# Design review: a minibinder against a Campylobacter mucosalis formyltransferase family protein

The starting design is a 66-residue minibinder that lays its third strand alongside a strand of its target, a formyltransferase family protein from Campylobacter mucosalis.

Target sequence: MKSLEFSYLVSYGYRFMIKPEILSLFDKSAVNLHISLLPFNRGSDPNFWSFVDDTPKGVSIHFLDATLDTGDIIAQKELKFEPKNESFSSTYAVLKDEIELLFMKIWSEIRDFKTTPKPQTGLGSYHKTADKEPYLWFLTNGWDTNIDEFLKKIKS

Starting design: MAVLSFNASSSEPKDFKLAIRLAEKILKKSKKSDGSVEFTVNLDGGKVLVIYASSSEDQDDDDDDN

Computed backbone of the complex, before any changes:
């Protein structure tokens, strides 16, 4: 049972839904750090899907909501990658560094309740963990697989 | 899930980044199947931040529906 002493909640790559009764204890003080440019790539494996679906890429910080990755956006940063020069692990490392830097930049606004949140707009995209199963065969070097080579293989 | 606690003397987010990086190291060394951690960070003014984190997407991904 979680203590009522918690003032702020941060979720970062947490693979479970935080229960609504826990979220109800926080008023504009429960946030998620997500490694996509929301509303694109809600849900699982956002780095992977940003390349497979060729969506905008980046990092987002948003309020936690009852629905996965749909809460109001507090801060975002778009990123560009060149697939010929990257693996999934190398872009993942960049995204992790960038979301952590973004959090450090915005933390005082979250702490002091001075954020300017904006609703997510647009269709976006969503994937669950199992959605990547048909693609696992093409990850010939696991997450160190070159992205451009991977993309060429899944199109052939 | 592992439960860890830190004391931080400032409300600055740099202590938070260190907590996240330590959690990742602990999760990599853990043999627990869930790969998740709860961090508690004691902040100035008696305030408490709780962090929920899981291991990277590269480890032990399961079909978790929302």
């Amino acid at each position: 049972m979680k203590s009522l002493e918690f003032s702020y909640l941060v979720s970062y790559g947490y693979r479970f839904m935080i229960k609504p009764e826990i979220l109800s204890l926080f008023d504009k003080s429960a946030v998620n750090l997500h490694i996509s440019l929301l509303p694109f790539n809600r849900g699982s494996d956002p780095n992977f899907w940003s390349f497979v679906d060729d969506t905008p890429k980046g990092v987002s910080i948003h309020f936690l909501d009852a629905t996965l990755d749909t809460g109001d956006i507090i801060a975002q940063k778009e990123l560009k990658f060149e697939p010929k020069n990257e693996s999934f692990s190398s872009t993942y490392a960049v995204l992790k560094d960038e979301i952590e830097l973004l959090f450090m930049k915005i933390w005082s606004e979250i702490r002091d309740f001075k954020t300017t949140p904006k609703p997510q707009t647009g269709l976006g995209s969503y994937h669950k963990t199992a959605d990547k199963e048909p693609y696992l065969w093409f990850l010939t070097n696991g997450w160190d697989t070159n992205i451009d080579e991977f993309l060429k293989k899944i199109k052939s | 899930m592992a439960v860890l606690s830190f004391n931080a003397s400032s409300s600055e987010p740099k202590d938070f980044k260190l907590a996240i990086r330590l959690a990742e190291k602990i999760l990599k060394k853990s043999k627990k199947s869930d790969g998740s951690v709860e961090f508690t960070v004691n902040l100035d003014g008696g305030k408490v931040l709780v962090i929920y984190a899981s291991s990277s997407e590269d480890q032990d991904d399961d079909d978790d529906d929302n």

Binder residues Val48, Val50 and Tyr52 form backbone hydrogen bonds with the target between Ser7 and Tyr12. The binder's first helix rests against target Tyr12, Phe103 and Met104 and forms salt bridges with Lys96, Asp97 and Glu100. Its loops reach target residues including Tyr14, Arg15, Tyr92 and Trp143.

All structures and binding changes here are computed predictions, not measurements. Each trial mutates the current lead, initially the starting design, and is compared with it.

## Trial 1: Asp44Glu and Ser56Glu

Both mutations fall in binder loops, where Asp44 has no steady partner and Ser56 rests against target Tyr92. The variant ranks about the same and is set aside. Glu56 keeps that contact, adding a hydrogen bond to Tyr92 and a salt bridge to target Lys96. The cost of desolvating and ordering a glutamate may offset these gains.

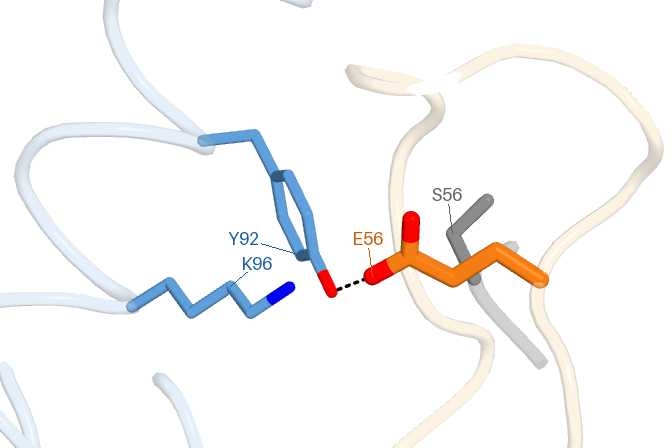
Ser56Glu beside target Tyr92 and Lys96, with the old side chain gray, the new one orange and target residues blue. Dashes in these pictures mark polar contacts in a single prediction; only those that persist from model to model count as bonds in the text.

## Trial 2: Glu38Tyr and Asp58Pro

Glu38, on the binder's second strand, grazes target Phe6, while loop residue Asp58 lies against target Trp143. Together the mutations are predicted to destabilize the complex greatly, and no reliable pose emerges. Proline may restrict the loop, or tyrosine may crowd its neighbors.

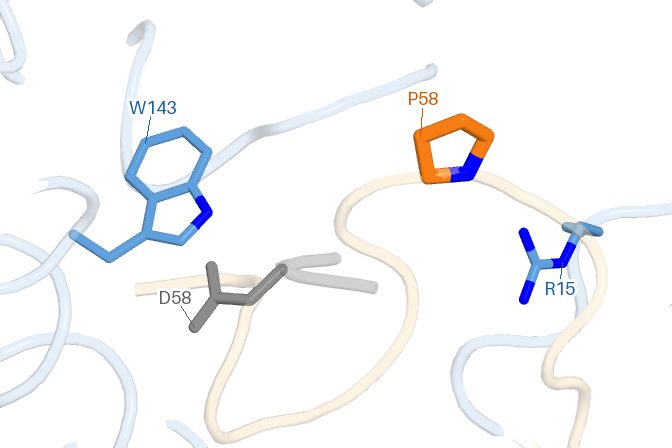
Asp58Pro, overlaid on the earlier pose, with target Arg15 and Trp143.

## Trial 3: Tyr52Arg

Binder Tyr52 sits against target Leu9 and Tyr14 and pairs its backbone with Val10 and Tyr12. With arginine here, the design ranks far worse and cannot be placed with confidence. A charged group probably suits this largely nonpolar patch poorly.

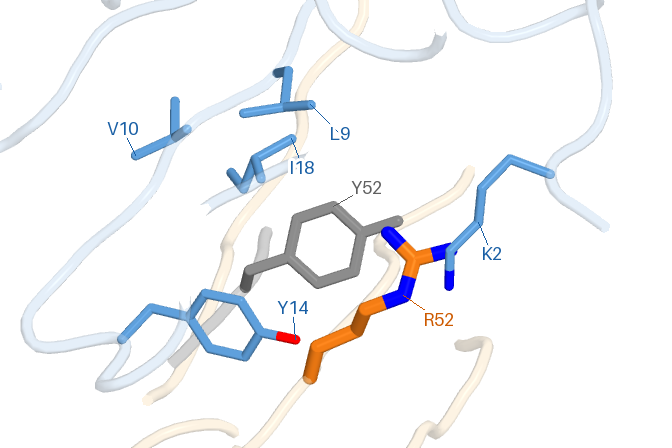
Tyr52Arg, overlaid on the earlier pose, with target Leu9, Tyr14 and Ile18.

## Trial 4: Lys47Ala and Asp61Met

Lys47, on the binder's third strand, touches target Ser7 and Tyr8, and Asp61, in its tail, lies near the like-charged target Asp45. The pair ranks far worse, leaving the pose uncertain. Lost lysine packing may outweigh any relief of repulsion, though neither mutation is tested alone.

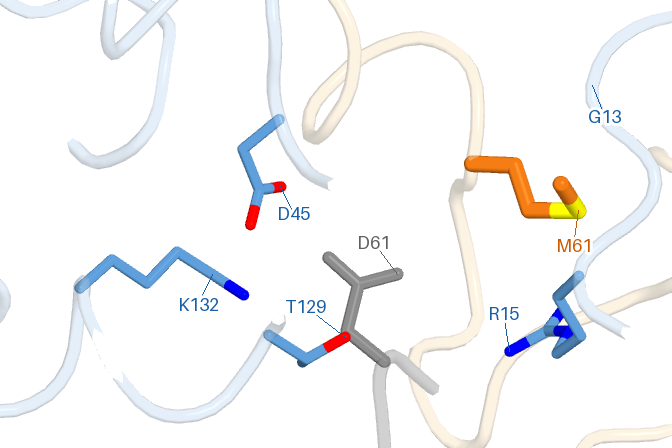
Asp61Met, overlaid on the earlier pose, with target Arg15, Asp45 and Lys132.

## Trial 5: Glu24Lys

On the binder's first helix, Glu24 forms a salt bridge with target Lys96 but also sits near target Glu100. Reversing its charge is predicted to destabilize the complex. The new contacts are unresolved, but repulsion from Lys96 plausibly costs more than attraction to Glu100 returns.

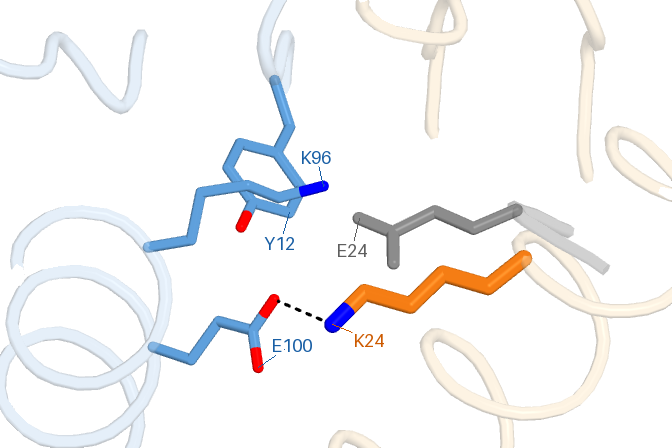
Glu24Lys with target Tyr12, Lys96 and Glu100.

## Trial 6: Pro13Ala and Glu57Asn

Pro13, in the binder's first helix, contacts target Met104, whereas tail residue Glu57 has no consistent partner. This variant ranks worse and lacks a dependable pose. Losing the proline ring could loosen the helix's fit, but the tail mutation may also contribute.

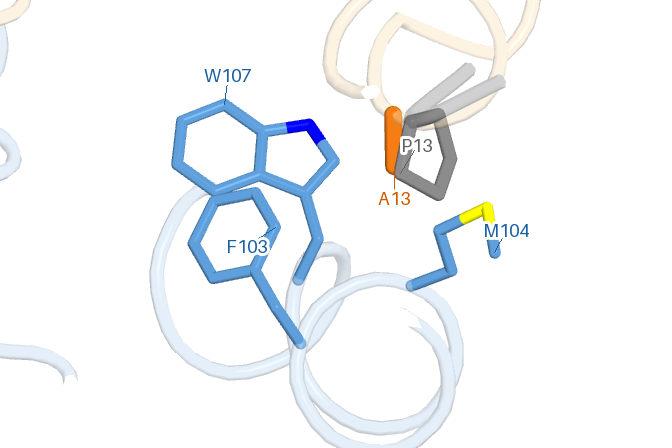
Pro13Ala with target Phe103, Met104 and Trp107.

## Trial 7: Asp60Glu

Asp60, in the binder's acidic tail, makes no lasting target contact. Lengthening it leaves the ranking essentially unchanged, so the current lead stays. Glu60 also finds no partner, although binder Lys17 now touches target Glu100. Keeping the charge at an unengaged position probably changes little.

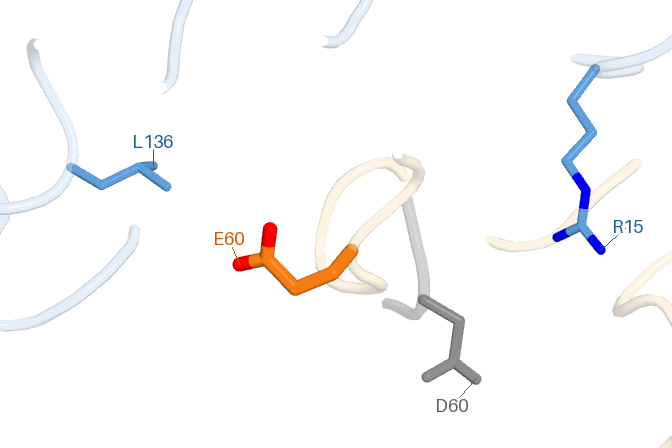
Asp60Glu with target Arg15 and Leu136.

## Trial 8: Ile20Arg

Ile20, on the binder's first helix, leans on target Tyr12. The arginine variant ranks level with the current lead and is not kept. Arg20 retains the Tyr12 contact and forms a salt bridge with target Glu100, but approaches the positive Lys96. Binder Glu24 loses its bridge to Lys96, and binder Asp58 leaves target Trp143, so gains and losses may cancel.

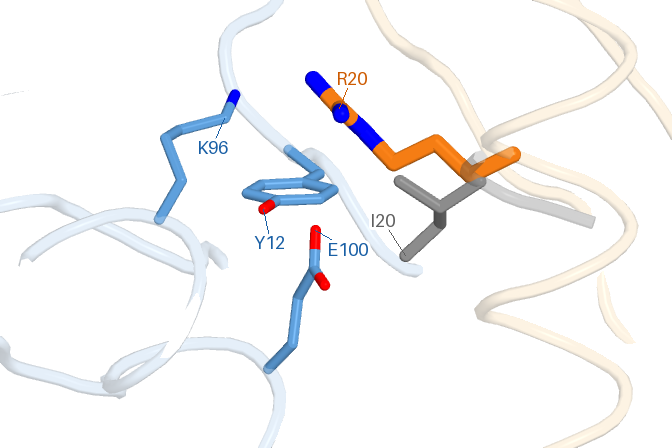
Ile20Arg with target Tyr12, Lys96 and Glu100.

## Trial 9: Tyr52Lys

Lysine replaces the binder ring that lies against target Leu9 and Tyr14. The mutation is predicted to destabilize the complex severely, with no trustworthy placement. As with arginine, the likely problem is a charge on a surface suited to hydrophobic packing.

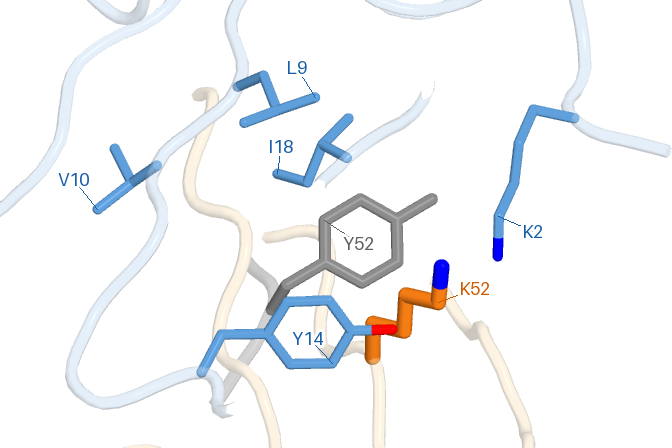
Tyr52Lys, overlaid on the earlier pose, with target Leu9, Tyr14 and Ile18.

## Trial 10: Asp63Ser

Binder Asp63 lies in the tail without a steady contact. Serine makes no appreciable difference to the ranking and is not adopted. The pose shifts, Ser63 brushes target Tyr92, and binder Asp58 again leaves target Trp143, suggesting that this contact is dispensable.

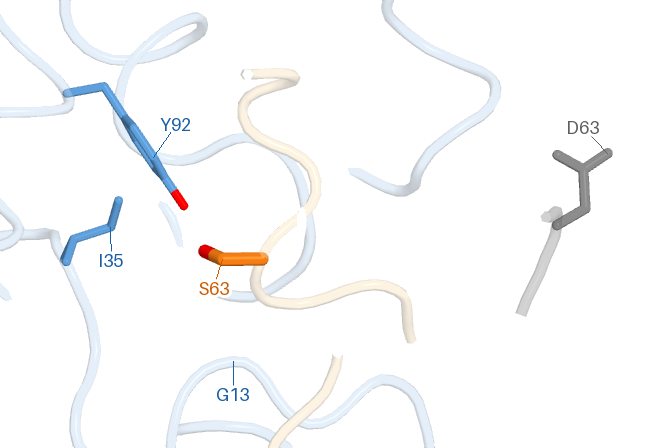
Asp63Ser, with the old binder overlaid on the new pose, and target Gly13, Ile35 and Tyr92.

## Trial 11: Glu24Asp and Ser56Ala

These mutations shorten binder Glu24, the partner of target Lys96, and remove the hydroxyl from binder Ser56, beside target Tyr92. The result ranks worse, and its pose is unsettled. Aspartate may reach Lys96 less easily, but trial 8 loses that bridge without a net penalty, so the cause remains unclear.

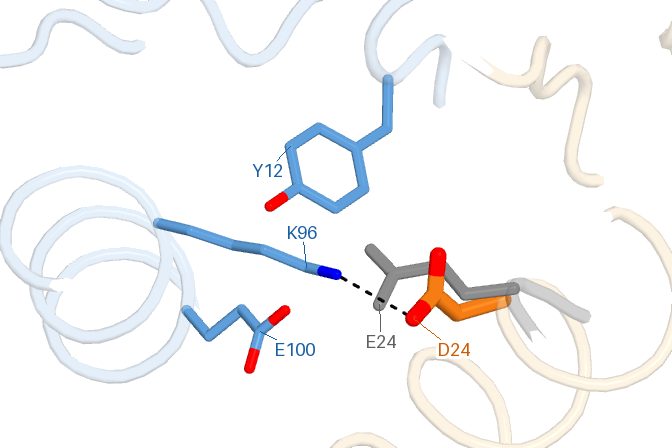
Glu24Asp with target Tyr12, Lys96 and Glu100.

## Trial 12: Ser36Pro and Ser54Gln

Both binder loop serines touch target Tyr14, and Ser54 also contacts target Arg15 and hydrogen-bonds to its backbone. Replacing the two is predicted to destabilize the complex sharply. No convincing pose results. Proline could distort its loop, or glutamine could be too long to preserve the hydrogen bond.

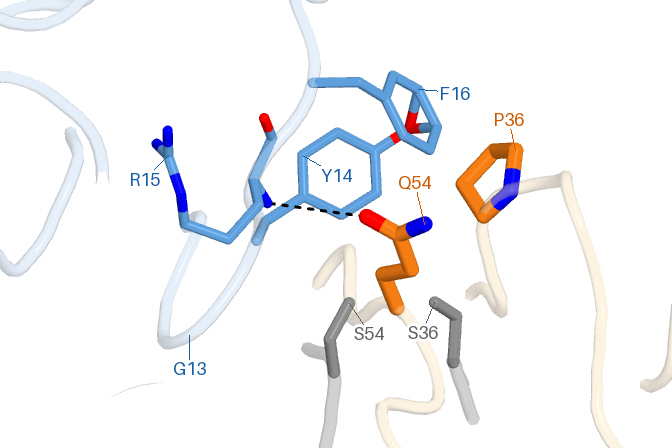
Ser54Gln and Ser36Pro with target Tyr14, Arg15 and Phe16.

## Trial 13: Gly35Leu and Glu38Thr

Binder Gly35, in a loop, only skims target Arg15, as strand residue Glu38 does target Phe6. The double mutant ranks far worse and has no clear placement. Such light contacts do not explain the loss, though the loop may need glycine's backbone freedom.

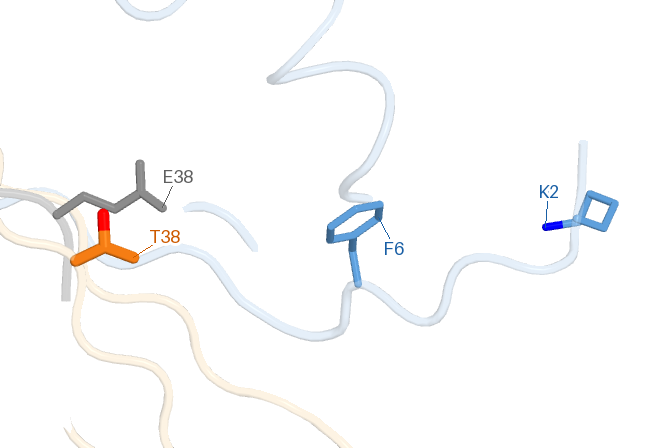
Glu38Thr with target Lys2 and Phe6.

## Trial 14: Tyr52Asp

A short acid replaces binder Tyr52 against target Leu9 and Tyr14. The design ranks worse, with its contacts unresolved. The penalty is smaller than for arginine or lysine, but losses with both charge signs point to missing nonpolar packing as a shared cause.

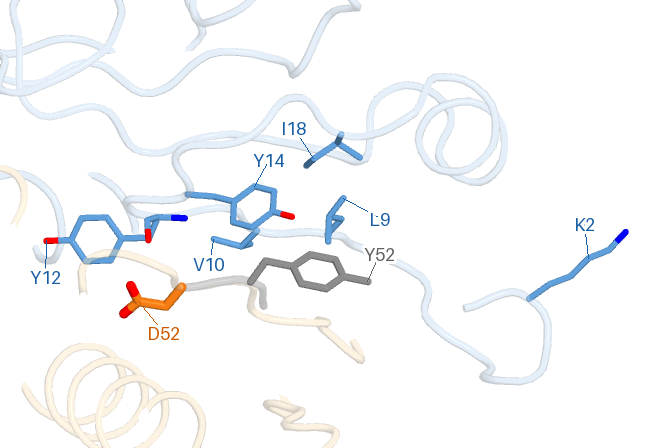
Tyr52Asp with target Leu9, Tyr14 and Ile18.

## Trial 15: Met1Glu and Glu57Asn

The binder's N-terminal Met1 lightly touches target Tyr14, and its Glu57 has no regular partner. The combination is predicted to destabilize the complex and gives no reliable pose. The old contacts offer little explanation. Glu57Asn also appears in trial 6, which casts suspicion on it without isolating it.

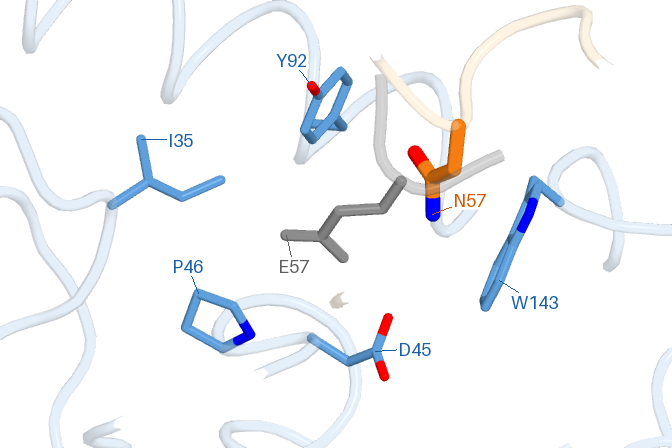
Glu57Asn, overlaid on the earlier pose, with target Asp45, Tyr92 and Trp143.

## Trial 16: Ile51Leu and Ala53Gly

These third-strand residues flank binder Tyr52, with Ile51 just reaching target Val10 and Ala53 grazing target Tyr12 and Tyr14. The variant ranks far better and becomes the current lead.

The pose shifts. Leu51 nestles against target Leu9, Tyr14 and Ile18 and takes over the backbone bonds to Val10 and Tyr12, while Gly53 also pairs with Tyr12. The strand appears to slip by one residue, putting leucine where Tyr52 sat. Binder Phe16 gains target Leu33 and Met104, and binder Lys17 replaces Arg21 as the salt-bridge partner of target Asp97. Binder Leu43 and Lys47 give up packing against target Tyr8 and Ser7, respectively. The new register probably fits both strand and helix better, but neither mutation can be credited alone.

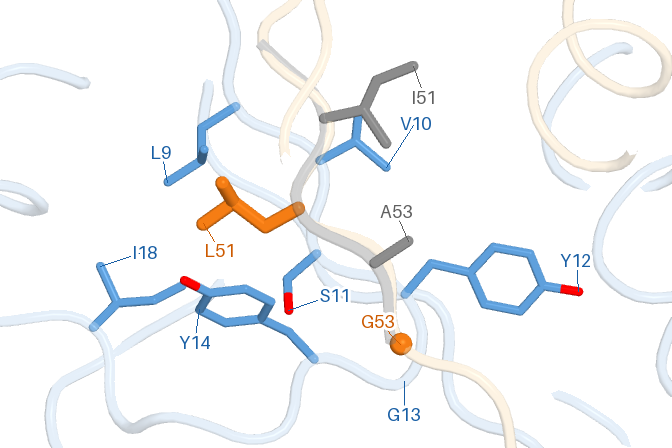
Ile51Leu and Ala53Gly with target Leu9, Val10, Tyr12, Tyr14 and Ile18.

## Trial 17: Ser36Val

In the current lead, loop residue Ser36 lies against target Tyr14. Valine is predicted to stabilize the complex greatly and is carried forward. Val36 contacts both Tyr14 and Phe16 of the target, and its nonpolar branch likely covers these rings better than a hydroxyl does.

Other adjustments may contribute. Binder Ser10 gains target Met104 and Trp107, and binder Pro13 moves from Met104 to Leu101. Binder Phe16 leaves target Leu33, and binder Asp34 loses a backbone hydrogen bond to target Arg15.

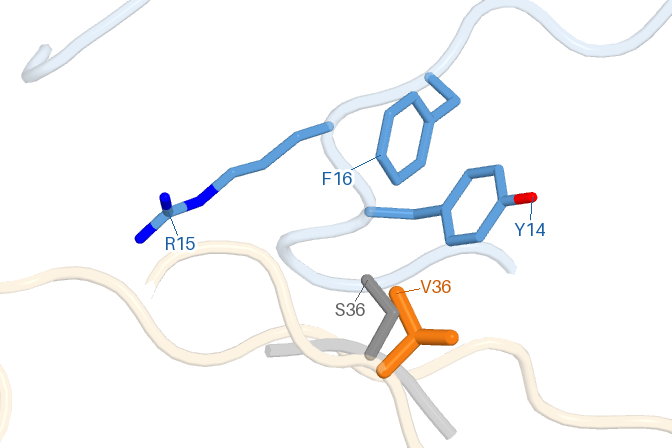
Ser36Val with target Tyr14, Arg15 and Phe16.

## Trial 18: Asp44Glu and Tyr52Arg

Binder Asp44 now rests on target Trp107, with a backbone hydrogen bond to Arg111. Binder Tyr52 now touches target Tyr12 and hydrogen-bonds to Lys96. Mutating both yields a design that ranks far worse and cannot be reliably positioned. Arginine may again sacrifice ring packing, and here could repel Lys96. Asp44Glu may matter too, since that position had no steady contact in trial 1.

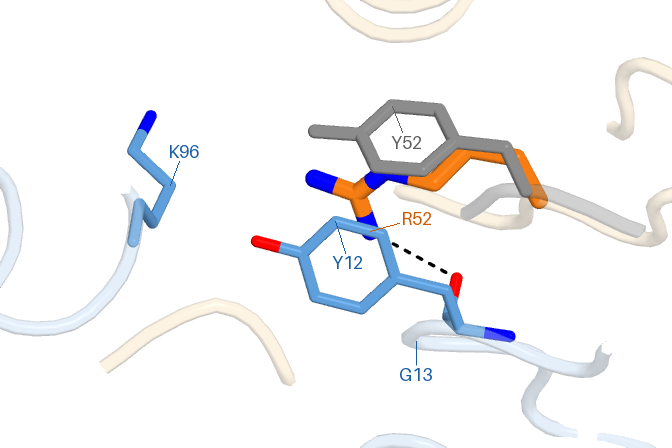
Tyr52Arg with target Tyr12, Gly13 and Lys96.

## Trial 19: Gly46His

Gly46, on the binder's third strand, makes glancing contact with target Tyr8 and Trp107. Histidine leaves predicted stability about the same and is not retained. His46 lies against target Tyr8, Trp107 and Arg111, and some contacts form elsewhere, but binder Ser10 and Pro13 lose those gained in trial 17. The exchange appears roughly even.

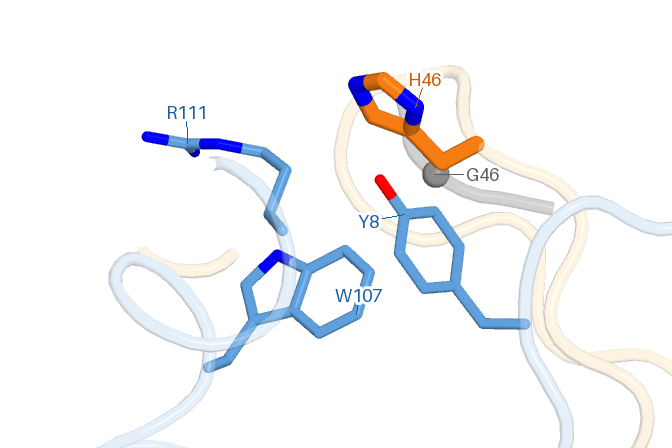
Gly46His with target Tyr8, Trp107 and Arg111.

## The final design: Ser36Val, Ile51Leu and Ala53Gly

The best design comes from trial 17 and ranks far better than the start, with a confidently predicted interface.

Final sequence: MAVLSFNASSSEPKDFKLAIRLAEKILKKSKKSDGVVEFTVNLDGGKVLVLYGSSSEDQDDDDDDN

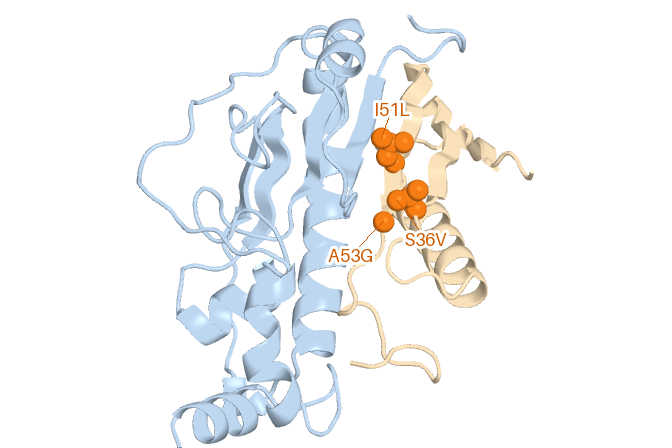
The whole final complex, with the target pale blue, the binder pale orange and side chains that differ from the start as orange spheres.

## What this target wants from a binder

The predictions favor a strand paired with target Ser7 to Tyr12, here through the backbones of binder Lys47, Leu49, Leu51 and Gly53. They favor nonpolar side chains beside that pairing: leucine at binder position 51, introduced together with glycine at 53, against target Leu9, Tyr14 and Ile18, and valine at binder position 36 against target Tyr14 and Phe16.

In the best model, the binder's hydrophobic Phe16, Leu43 and Val48 cover the patch around target Phe103, Met104 and Trp107, while its Ile20 and Tyr52 meet target Tyr12. Positive Lys17 and negative Glu24 on the binder complement target Asp97 and Lys96.

The predictions disfavor a charged side chain facing target Leu9 and Tyr14, and replacing the acid opposite target Lys96 with a base. Loop prolines at binder positions 36 and 58 and mutations of binder Glu38 warrant caution, although each is tested only in a pair. Extra salt bridges and added contacts bring no predicted gain by themselves, whereas the shifted strand register and nonpolar cover around target Tyr14 accompany the large improvements.